Student: The target is fungal prefoldin subunit 6: MSAPSVDLQAASAEYQKLQLELANTIEGRQRLEAQLSENEAVKKEFEQLTQENTVYKLLGPVLVKQDQADAKANVNKRLEFIQSEIKRLEGQLKELQSKQEKKKQEVGF

The starting nanobody is: DVQLVESGGGLVQPGGSLRLSCAASESFLGFQRYAWYRQGPGEQRELVAVIYGDVLLIYADSVKGRFTISRDNAKNMVYLLMSNLRPEDTAVYYCNRNPDQPWGQGTQVTVSS

A model of the two together, with the target as the first chain:
């Protein structure tokens, strides 16, 4: 019964702030997941290329033939970046969910 | 939802030209994939062209040299400029970012004399 004294008004304000941060972080993760799926399709397309397929790079108004190996490496690098960002946001979500649960107990009790 | 709206199709004679359009959306990370696909009568949908961001382009062999994919970042538009059209190019054309997402209605291109 000896719960610590808390400023319920301040605790409620922090809980609402955490809800907003969670919503924003969830939306950010959803956008990155869509980007990941999009770039996985790109990777599949590059894996199916033959020597008969031509990849171009646009430099201003000019198309320059692009080496397929360099294009593939670029796509893989983008995938690695997106995956690392999703992992970072998942860690952030776990932290925010833990803080939200603690704050919920403070205002709900 | 995430579907794009295609436009610019029509009836054209062999050897003619059309420009197809779809609205582009922003990418979270500053890179976007846009692709044109087509599906002829009784055929499976096939990839026609892809643009990644504004610098990497892929074309199906059947359209290489005749079709050009491009984007206008100021207008958030992606285009497929089709030239020297052939009856074999008759199809419903679709624009998308991710082939695993629902497809739009497409835009009909009919090449007939």
């Amino acid at each position: 019964m000896s719960a610590p004294s808390v400023d319920l008004q301040a605790a409620s304000a922090e809980y609402q702030k955490l809800q907003l941060e969670l919503a924003n972080t969830i939306e950010g993760r959803q956008r990155l997941e869509a980007q990941l799926s999009e770039n996985e399709a790109v990777k599949k397309e590059f894996e199916q290329l033959t020597q008969e397929n031509t990849v171009y790079k646009l430099l201003g108004p000019v198309l320059v033939k692009q080496d397929q190996a360099d294009a593939k490496a670029n796509v893989n690098k983008r995938l690695e970046f997106i995956q690392s960002e999703i992992k970072r946001l998942e860690g952030q979500l776990k932290e925010l969910q833990s803080k939200q649960e603690k704050k919920k107990q403070e205002v709900g009790f | 939802d995430v579907q794009l709206v295609e436009s610019g199709g029509g009836l054209v004679q062999p050897g003619g030209s059309l420009r197809l359009s779809c609205a582009a959306s922003e990418s979270f990370l500053g890179f976007q994939r846009y692709a044109w696909y087509r599906q002829g009568p009784g055929e499976q949908r096939e990839l026609v062209a892809v643009i990644y961001g504004d610098v990497l382009l892929i074309y199906a062999d059947s359209v290489k040299g005749r079709f050009t994919i491009s984007r206008d970042n100021a207008k958030n538009m992606v285009y497929l400029l089709m030239s020297n059209l052939r009856p074999e190019d008759t199809a419903v054309y679709y624009c998308n970012r991710n082939p695993d997402q629902p497809w739009g209605q497409g835009t009909q291109v009919t090449v007939s004399s």

Tutor: All the structures and binding outcomes we discuss are computed predictions, not measurements.

Student: Binder Leu56 in CDR2 only grazes target Val55, Tyr56, Gln66 and Asn74. Is Leu56 to Trp worth synthesizing for tighter binding?

Tutor: Probably not; predicted binding looks unchanged. The larger ring rests against target Val55, Lys57, Gln66, Ala71 and Asn74, but that extra contact brings no clear gain. The starting design remains the current lead.

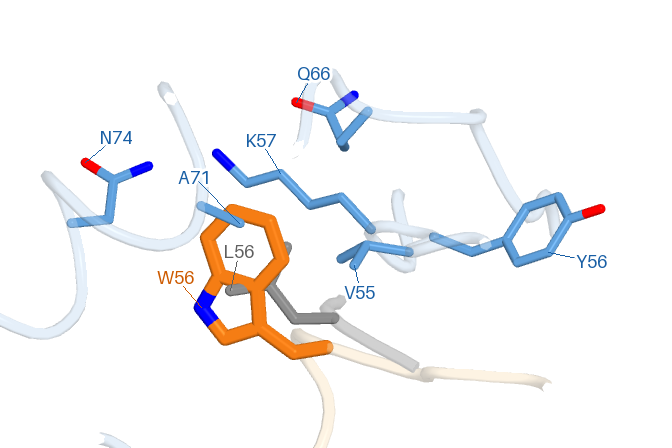
Binder Leu56 to Trp, with the old side chain gray, the new one orange, and target residues including Val55, Lys57 and Gln66 blue. Each close-up shows one of several predicted models, with close polar atoms joined by dashes; the description keeps to bonds found in a majority of the models.

Student: Binder Asp54 brushes target Leu58. Would Asp54 to Tyr hurt binding?

Tutor: No, the prediction shows no real effect. Tyrosine finds no lasting contact, so this side chain probably contributes little. Asp54 stays.

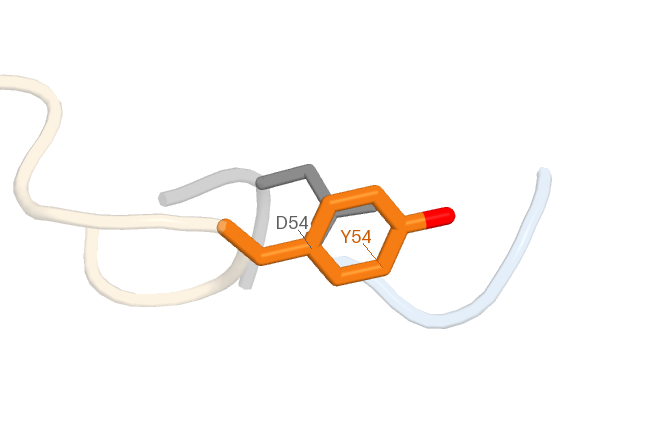
Binder Asp54 to Tyr, with no target residue near enough to draw.

Student: Binder Arg33 in CDR1 forms a salt bridge with target Glu45, touches Glu38 and Val42, and has a backbone hydrogen bond to Glu38. How would Arg33 to Glu change engagement?

Tutor: It weakens predicted engagement, and no reliable bound arrangement emerges. A negative charge probably both loses the salt bridge and repels the target's glutamates.

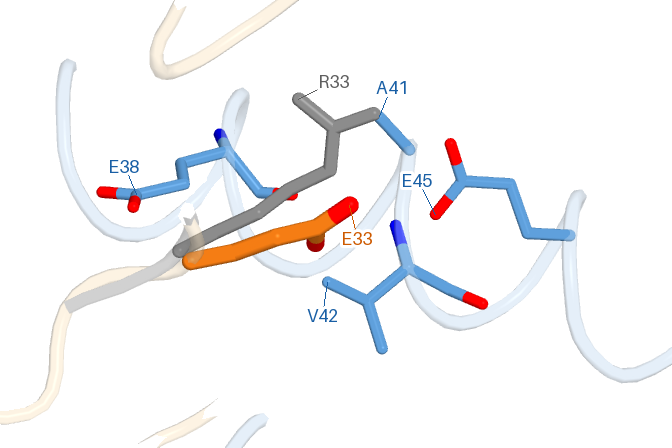
Binder Arg33 to Glu, overlaid on the earlier pose beside target Glu38, Ala41, Val42 and Glu45.

Student: Is Arg33 to Ile, at that same site, worth making?

Tutor: No, it is expected to bind worse, and its placement is uncertain. Isoleucine is uncharged, which suggests that losing arginine's reach and positive charge is costly even without repulsion.

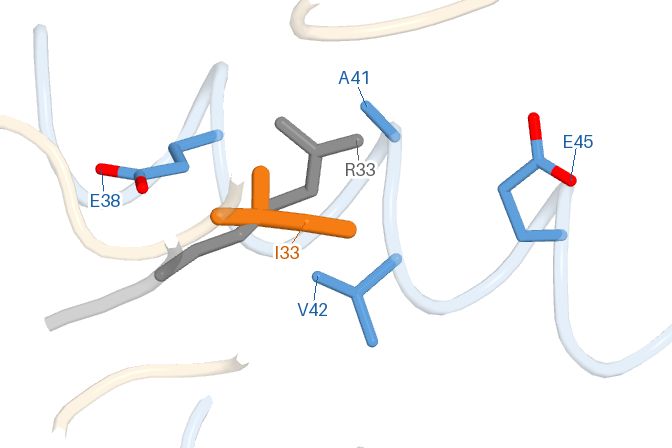
Binder Arg33 to Ile, near target Glu38, Val42 and Glu45.

Student: Binder Val55 shares a backbone hydrogen bond with target Leu58. Would Val55 to Pro hurt?

Tutor: Yes, it's predicted to hurt, leaving no dependable pose. Proline lacks a backbone NH and restricts the chain's shape, either of which could disrupt pairing with the target strand.

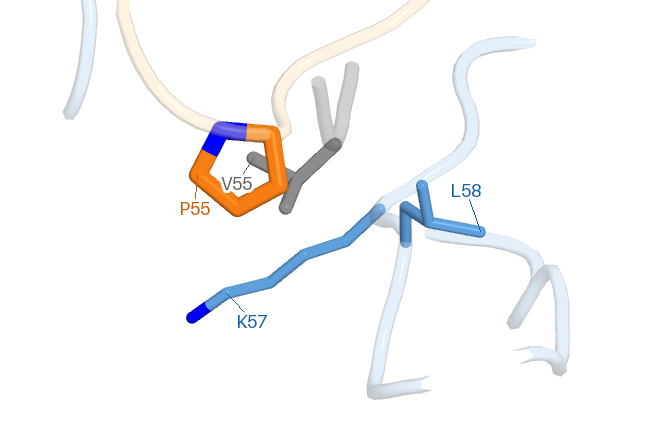
Binder Val55 to Pro, beside target Lys57 and Leu58.

Student: Binder Gly53 has no stable contact, and Leu56 still only skims its patch. How would Gly53 to Lys with Leu56 to Trp change engagement?

Tutor: Together they strengthen modelled engagement, and this mutant becomes the current lead. Lys53 hydrogen-bonds to target Asn74, while Trp56 covers target Val55, Lys57, Gln66, Ala71 and Asn74. CDR1 gains contacts with target Gln35 and Glu38 but loses one with Arg78. Since tryptophan alone changes little, lysine seems to help, either independently or in partnership with it.

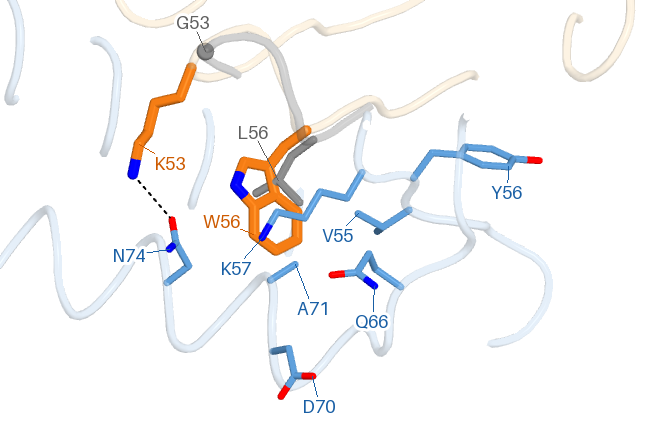
Binder Gly53 to Lys and Leu56 to Trp, among target Val55, Lys57, Gln66, Asp70 and Asn74.

Student: Binder Val55 now touches target Lys57 as well as bonding to Leu58, and Trp56 covers that patch. Is Val55 to Leu with Trp56 to Met worth synthesizing?

Tutor: No, predicted binding is worse. The backbone bond survives, but both positions lose their packing against target Lys57, and methionine settles against target Phe46 instead. Losing the ring's broad coverage may be responsible, though the two changes aren't separated.

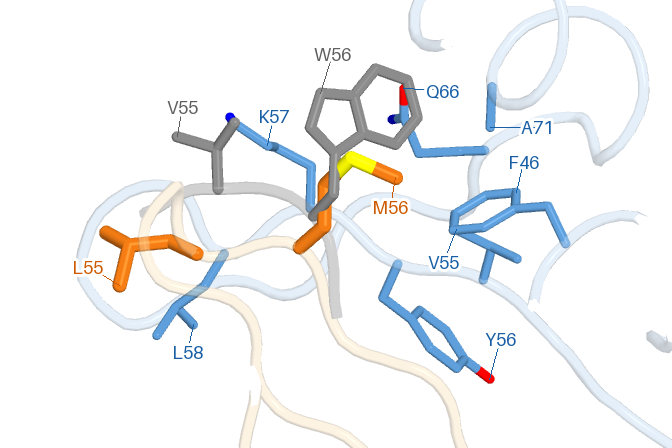
Binder Val55 to Leu and Trp56 to Met, near target Phe46, Lys57, Leu58 and Gln66.

Student: Binder Leu57 pairs its backbone with target Tyr56 and leans on Leu63. Would Leu57 to Asn hurt?

Tutor: Yes, it's expected to hurt. Both contacts persist while others shift, so contacts alone don't explain it. A polar amide may be a poor neighbor for the target's hydrophobic Leu63.

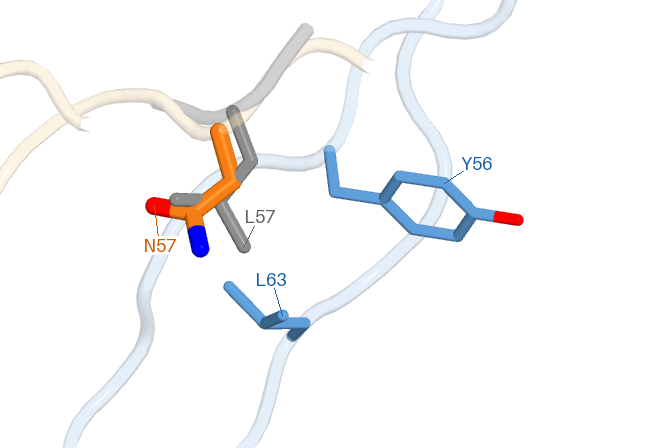
Binder Leu57 to Asn, beside target Tyr56 and Leu63.

Student: How would Trp56 to Gln change engagement, given the ring's contacts with target Val55, Lys57, Gln66, Ala71 and Asn74?

Tutor: It greatly weakens computed engagement, with no trustworthy placement. A smaller, polar side chain probably cannot replace that broad nonpolar surface.

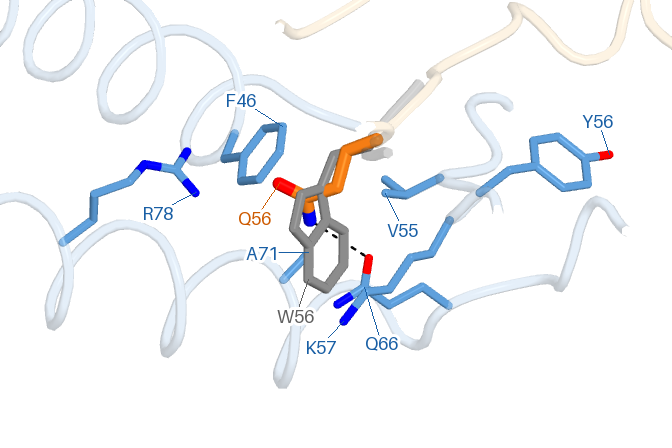
Binder Trp56 to Gln, among target Phe46, Val55, Lys57, Gln66 and Ala71.

Student: Binder Lys53 bonds to target Asn74, and binder Leu57 meets target Tyr56 and Leu63. Is Lys53 to Gln with Leu57 to Val worth making?

Tutor: Probably not; modelled binding is about the same, so neither is kept. Glutamine only brushes target Asn74 and Arg78, and valine retains the backbone bond but loses Leu63. A new hydrogen bond from binder Trp56 to target Asn74 may compensate.

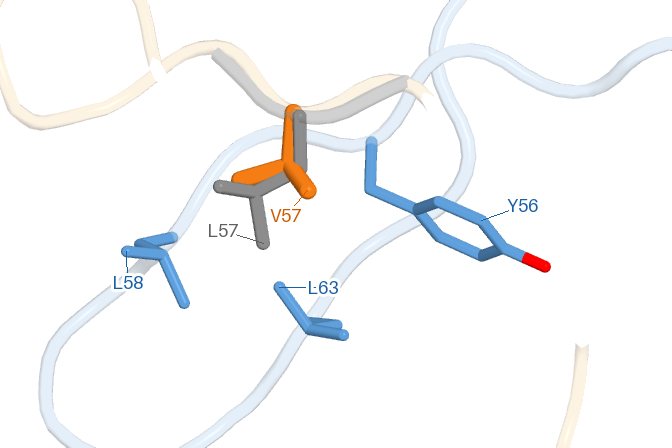
Binder Leu57 to Val, near target Tyr56, Leu58 and Leu63.

Student: Binder Arg33 now lies against target Glu38, Ala41 and Val42, still bridging to Glu45. Would Arg33 to Ser hurt?

Tutor: Yes, predicted binding suffers, and the pose is unsettled. Acidic, hydrophobic and small polar replacements all fall short, pointing to a need for a long, positive side chain.

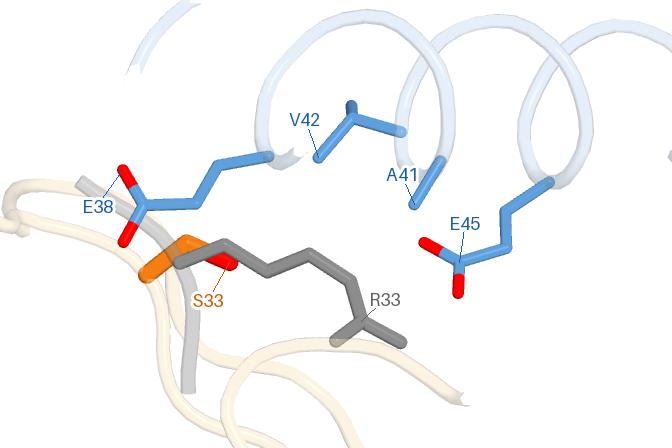
Binder Arg33 to Ser, overlaid on the earlier pose beside target Glu38, Ala41, Val42 and Glu45.

Student: Binder Val50 just reaches target Glu45. Binder Tyr52 hydrogen-bonds to target Asn39 and nestles against it, Val42 and Val75. How would Val50 to Asn with Tyr52 to Lys change engagement?

Tutor: They sharply weaken predicted engagement, and no convincing complex forms. Swapping a ring for a charge beside the target's valines is plausibly costly, but either change could be responsible.

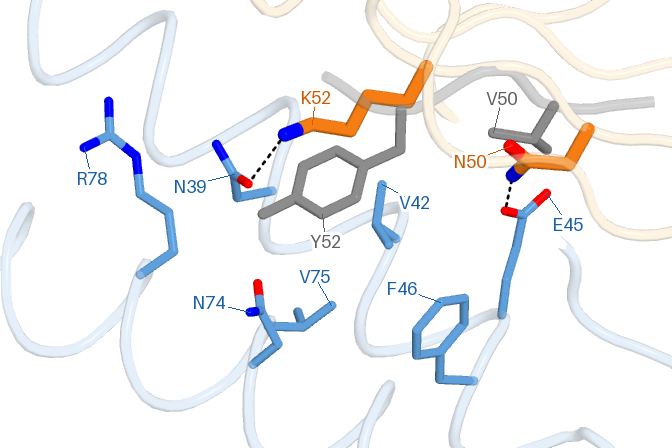
Binder Val50 to Asn and Tyr52 to Lys, near target Asn39, Val42, Glu45 and Val75.

Student: Binder Val55 still touches target Lys57 and pairs with Leu58. Is Val55 to Gly worth synthesizing?

Tutor: Yes, likely well worth it: predicted binding is far better, making this the current lead. Glycine keeps the backbone bond, and the pose shifts. Binder Val50 and Tyr52 now press against target Glu45, with Tyr52 also hydrogen-bonding to it, while CDR1 gives up some contacts with target Gln35 and Glu38. Glycine's flexibility may let CDR2 seat better while preserving strand pairing.

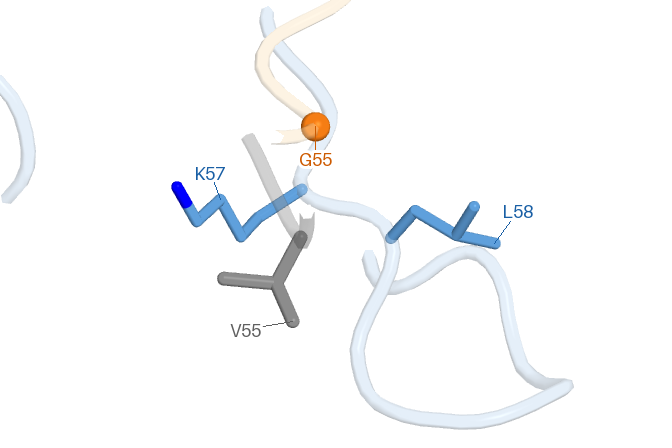
Binder Val55 to Gly, beside target Lys57 and Leu58.

Student: Binder Trp56 now sits among target Val42, Phe46, Val55, Lys57, Gln66, Ala71 and Val75. Would Trp56 to Ile hurt?

Tutor: Yes, it's predicted to hurt badly. Isoleucine retains only target Lys57. Leucine and tryptophan are comparable in the starting design, but in this pose the largely nonpolar pocket seems to need the ring's size as well as its hydrophobicity.

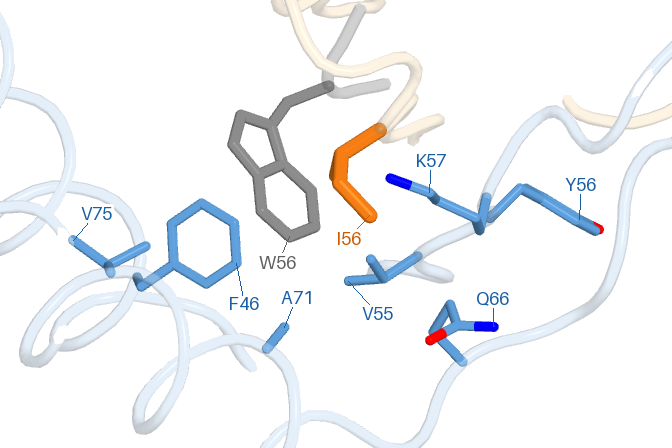
Binder Trp56 to Ile, among target Phe46, Val55, Lys57, Ala71 and Val75.

Student: Binder Tyr52 contacts target Val42 and Glu45, hydrogen-bonding to the latter. How would Tyr52 to Phe change engagement?

Tutor: It strengthens modelled engagement and becomes the current lead. The hydrogen bond disappears, but the ring keeps both neighbors and adds target Ala41. Binder Asp100 also gains a salt bridge with target Lys44. Perhaps the hydroxyl's bond doesn't repay the cost of removing it from water.

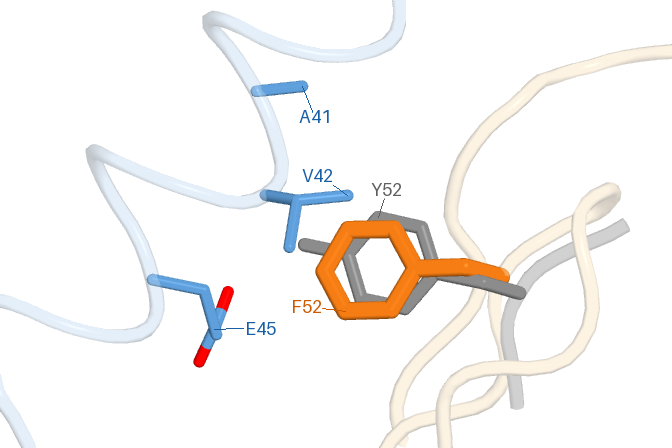
Binder Tyr52 to Phe, beside target Ala41, Val42 and Glu45.

Student: Binder Gln32 touches target Glu38 and hydrogen-bonds to its backbone, while binder Asn98 in CDR3 has no steady partner. Is Gln32 to Pro with Asn98 to Asp worth making?

Tutor: Probably not; predicted binding looks unchanged, so neither carries forward. Proline still touches Glu38 without the hydrogen bond, and aspartate only grazes target Lys44. That bond may matter little, or the effects may cancel.

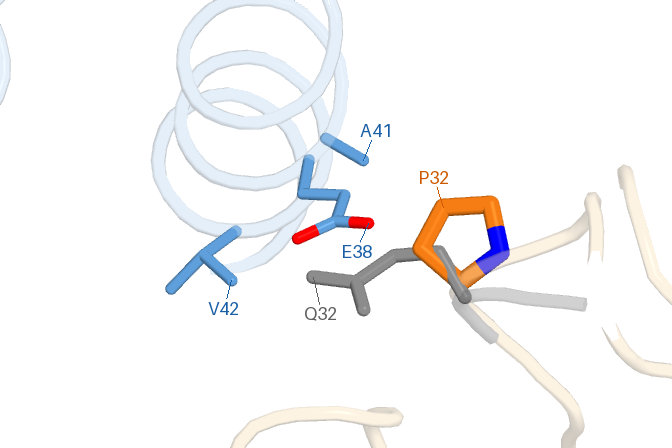
Binder Gln32 to Pro, near target Glu38, Ala41 and Val42.

Student: Which design comes out best overall?

Tutor: The one combining Tyr52 to Phe, Gly53 to Lys, Val55 to Gly and Leu56 to Trp. It is predicted to bind far better than the start, with a confidently modelled interface: DVQLVESGGGLVQPGGSLRLSCAASESFLGFQRYAWYRQGPGEQRELVAVIFKDGWLIYADSVKGRFTISRDNAKNMVYLLMSNLRPEDTAVYYCNRNPDQPWGQGTQVTVSS

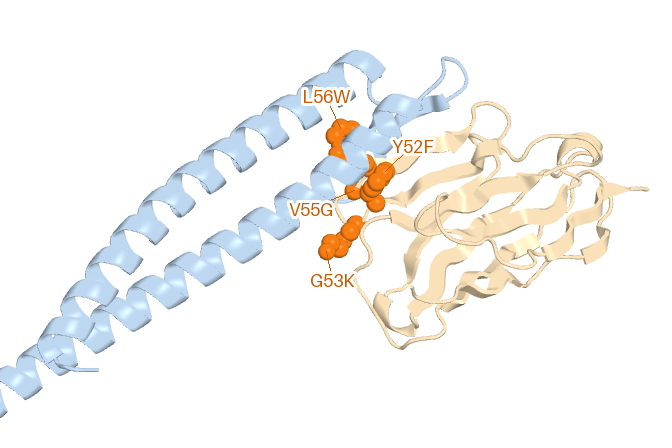
The final complex, with the target pale blue, the binder pale orange and the changed side chains as orange spheres.

Student: What does this target want from a binder?

Tutor: The predictions favor backbone pairing along the target strand, with binder Gly55, Leu57 and Tyr59 bonding to target Leu58, Tyr56 and Thr54, respectively. On the binder, they prefer glycine at 55, a nonpolar side chain at 57, and tryptophan at 56 to fill the pocket between the target's helices and strands. Phenylalanine at 52 suits the target helix around Ala41, Val42 and Glu45.

They also favor complementary charges along that helix: binder Arg33 with target Glu45, binder Lys53 now with target Glu38, and binder Asp100 with target Lys44. Arg33 has the strongest support of these. In the binder, the predictions argue against replacing that arginine, putting proline at 55, shrinking Trp56, placing asparagine at 57, or combining asparagine at 50 with lysine at 52.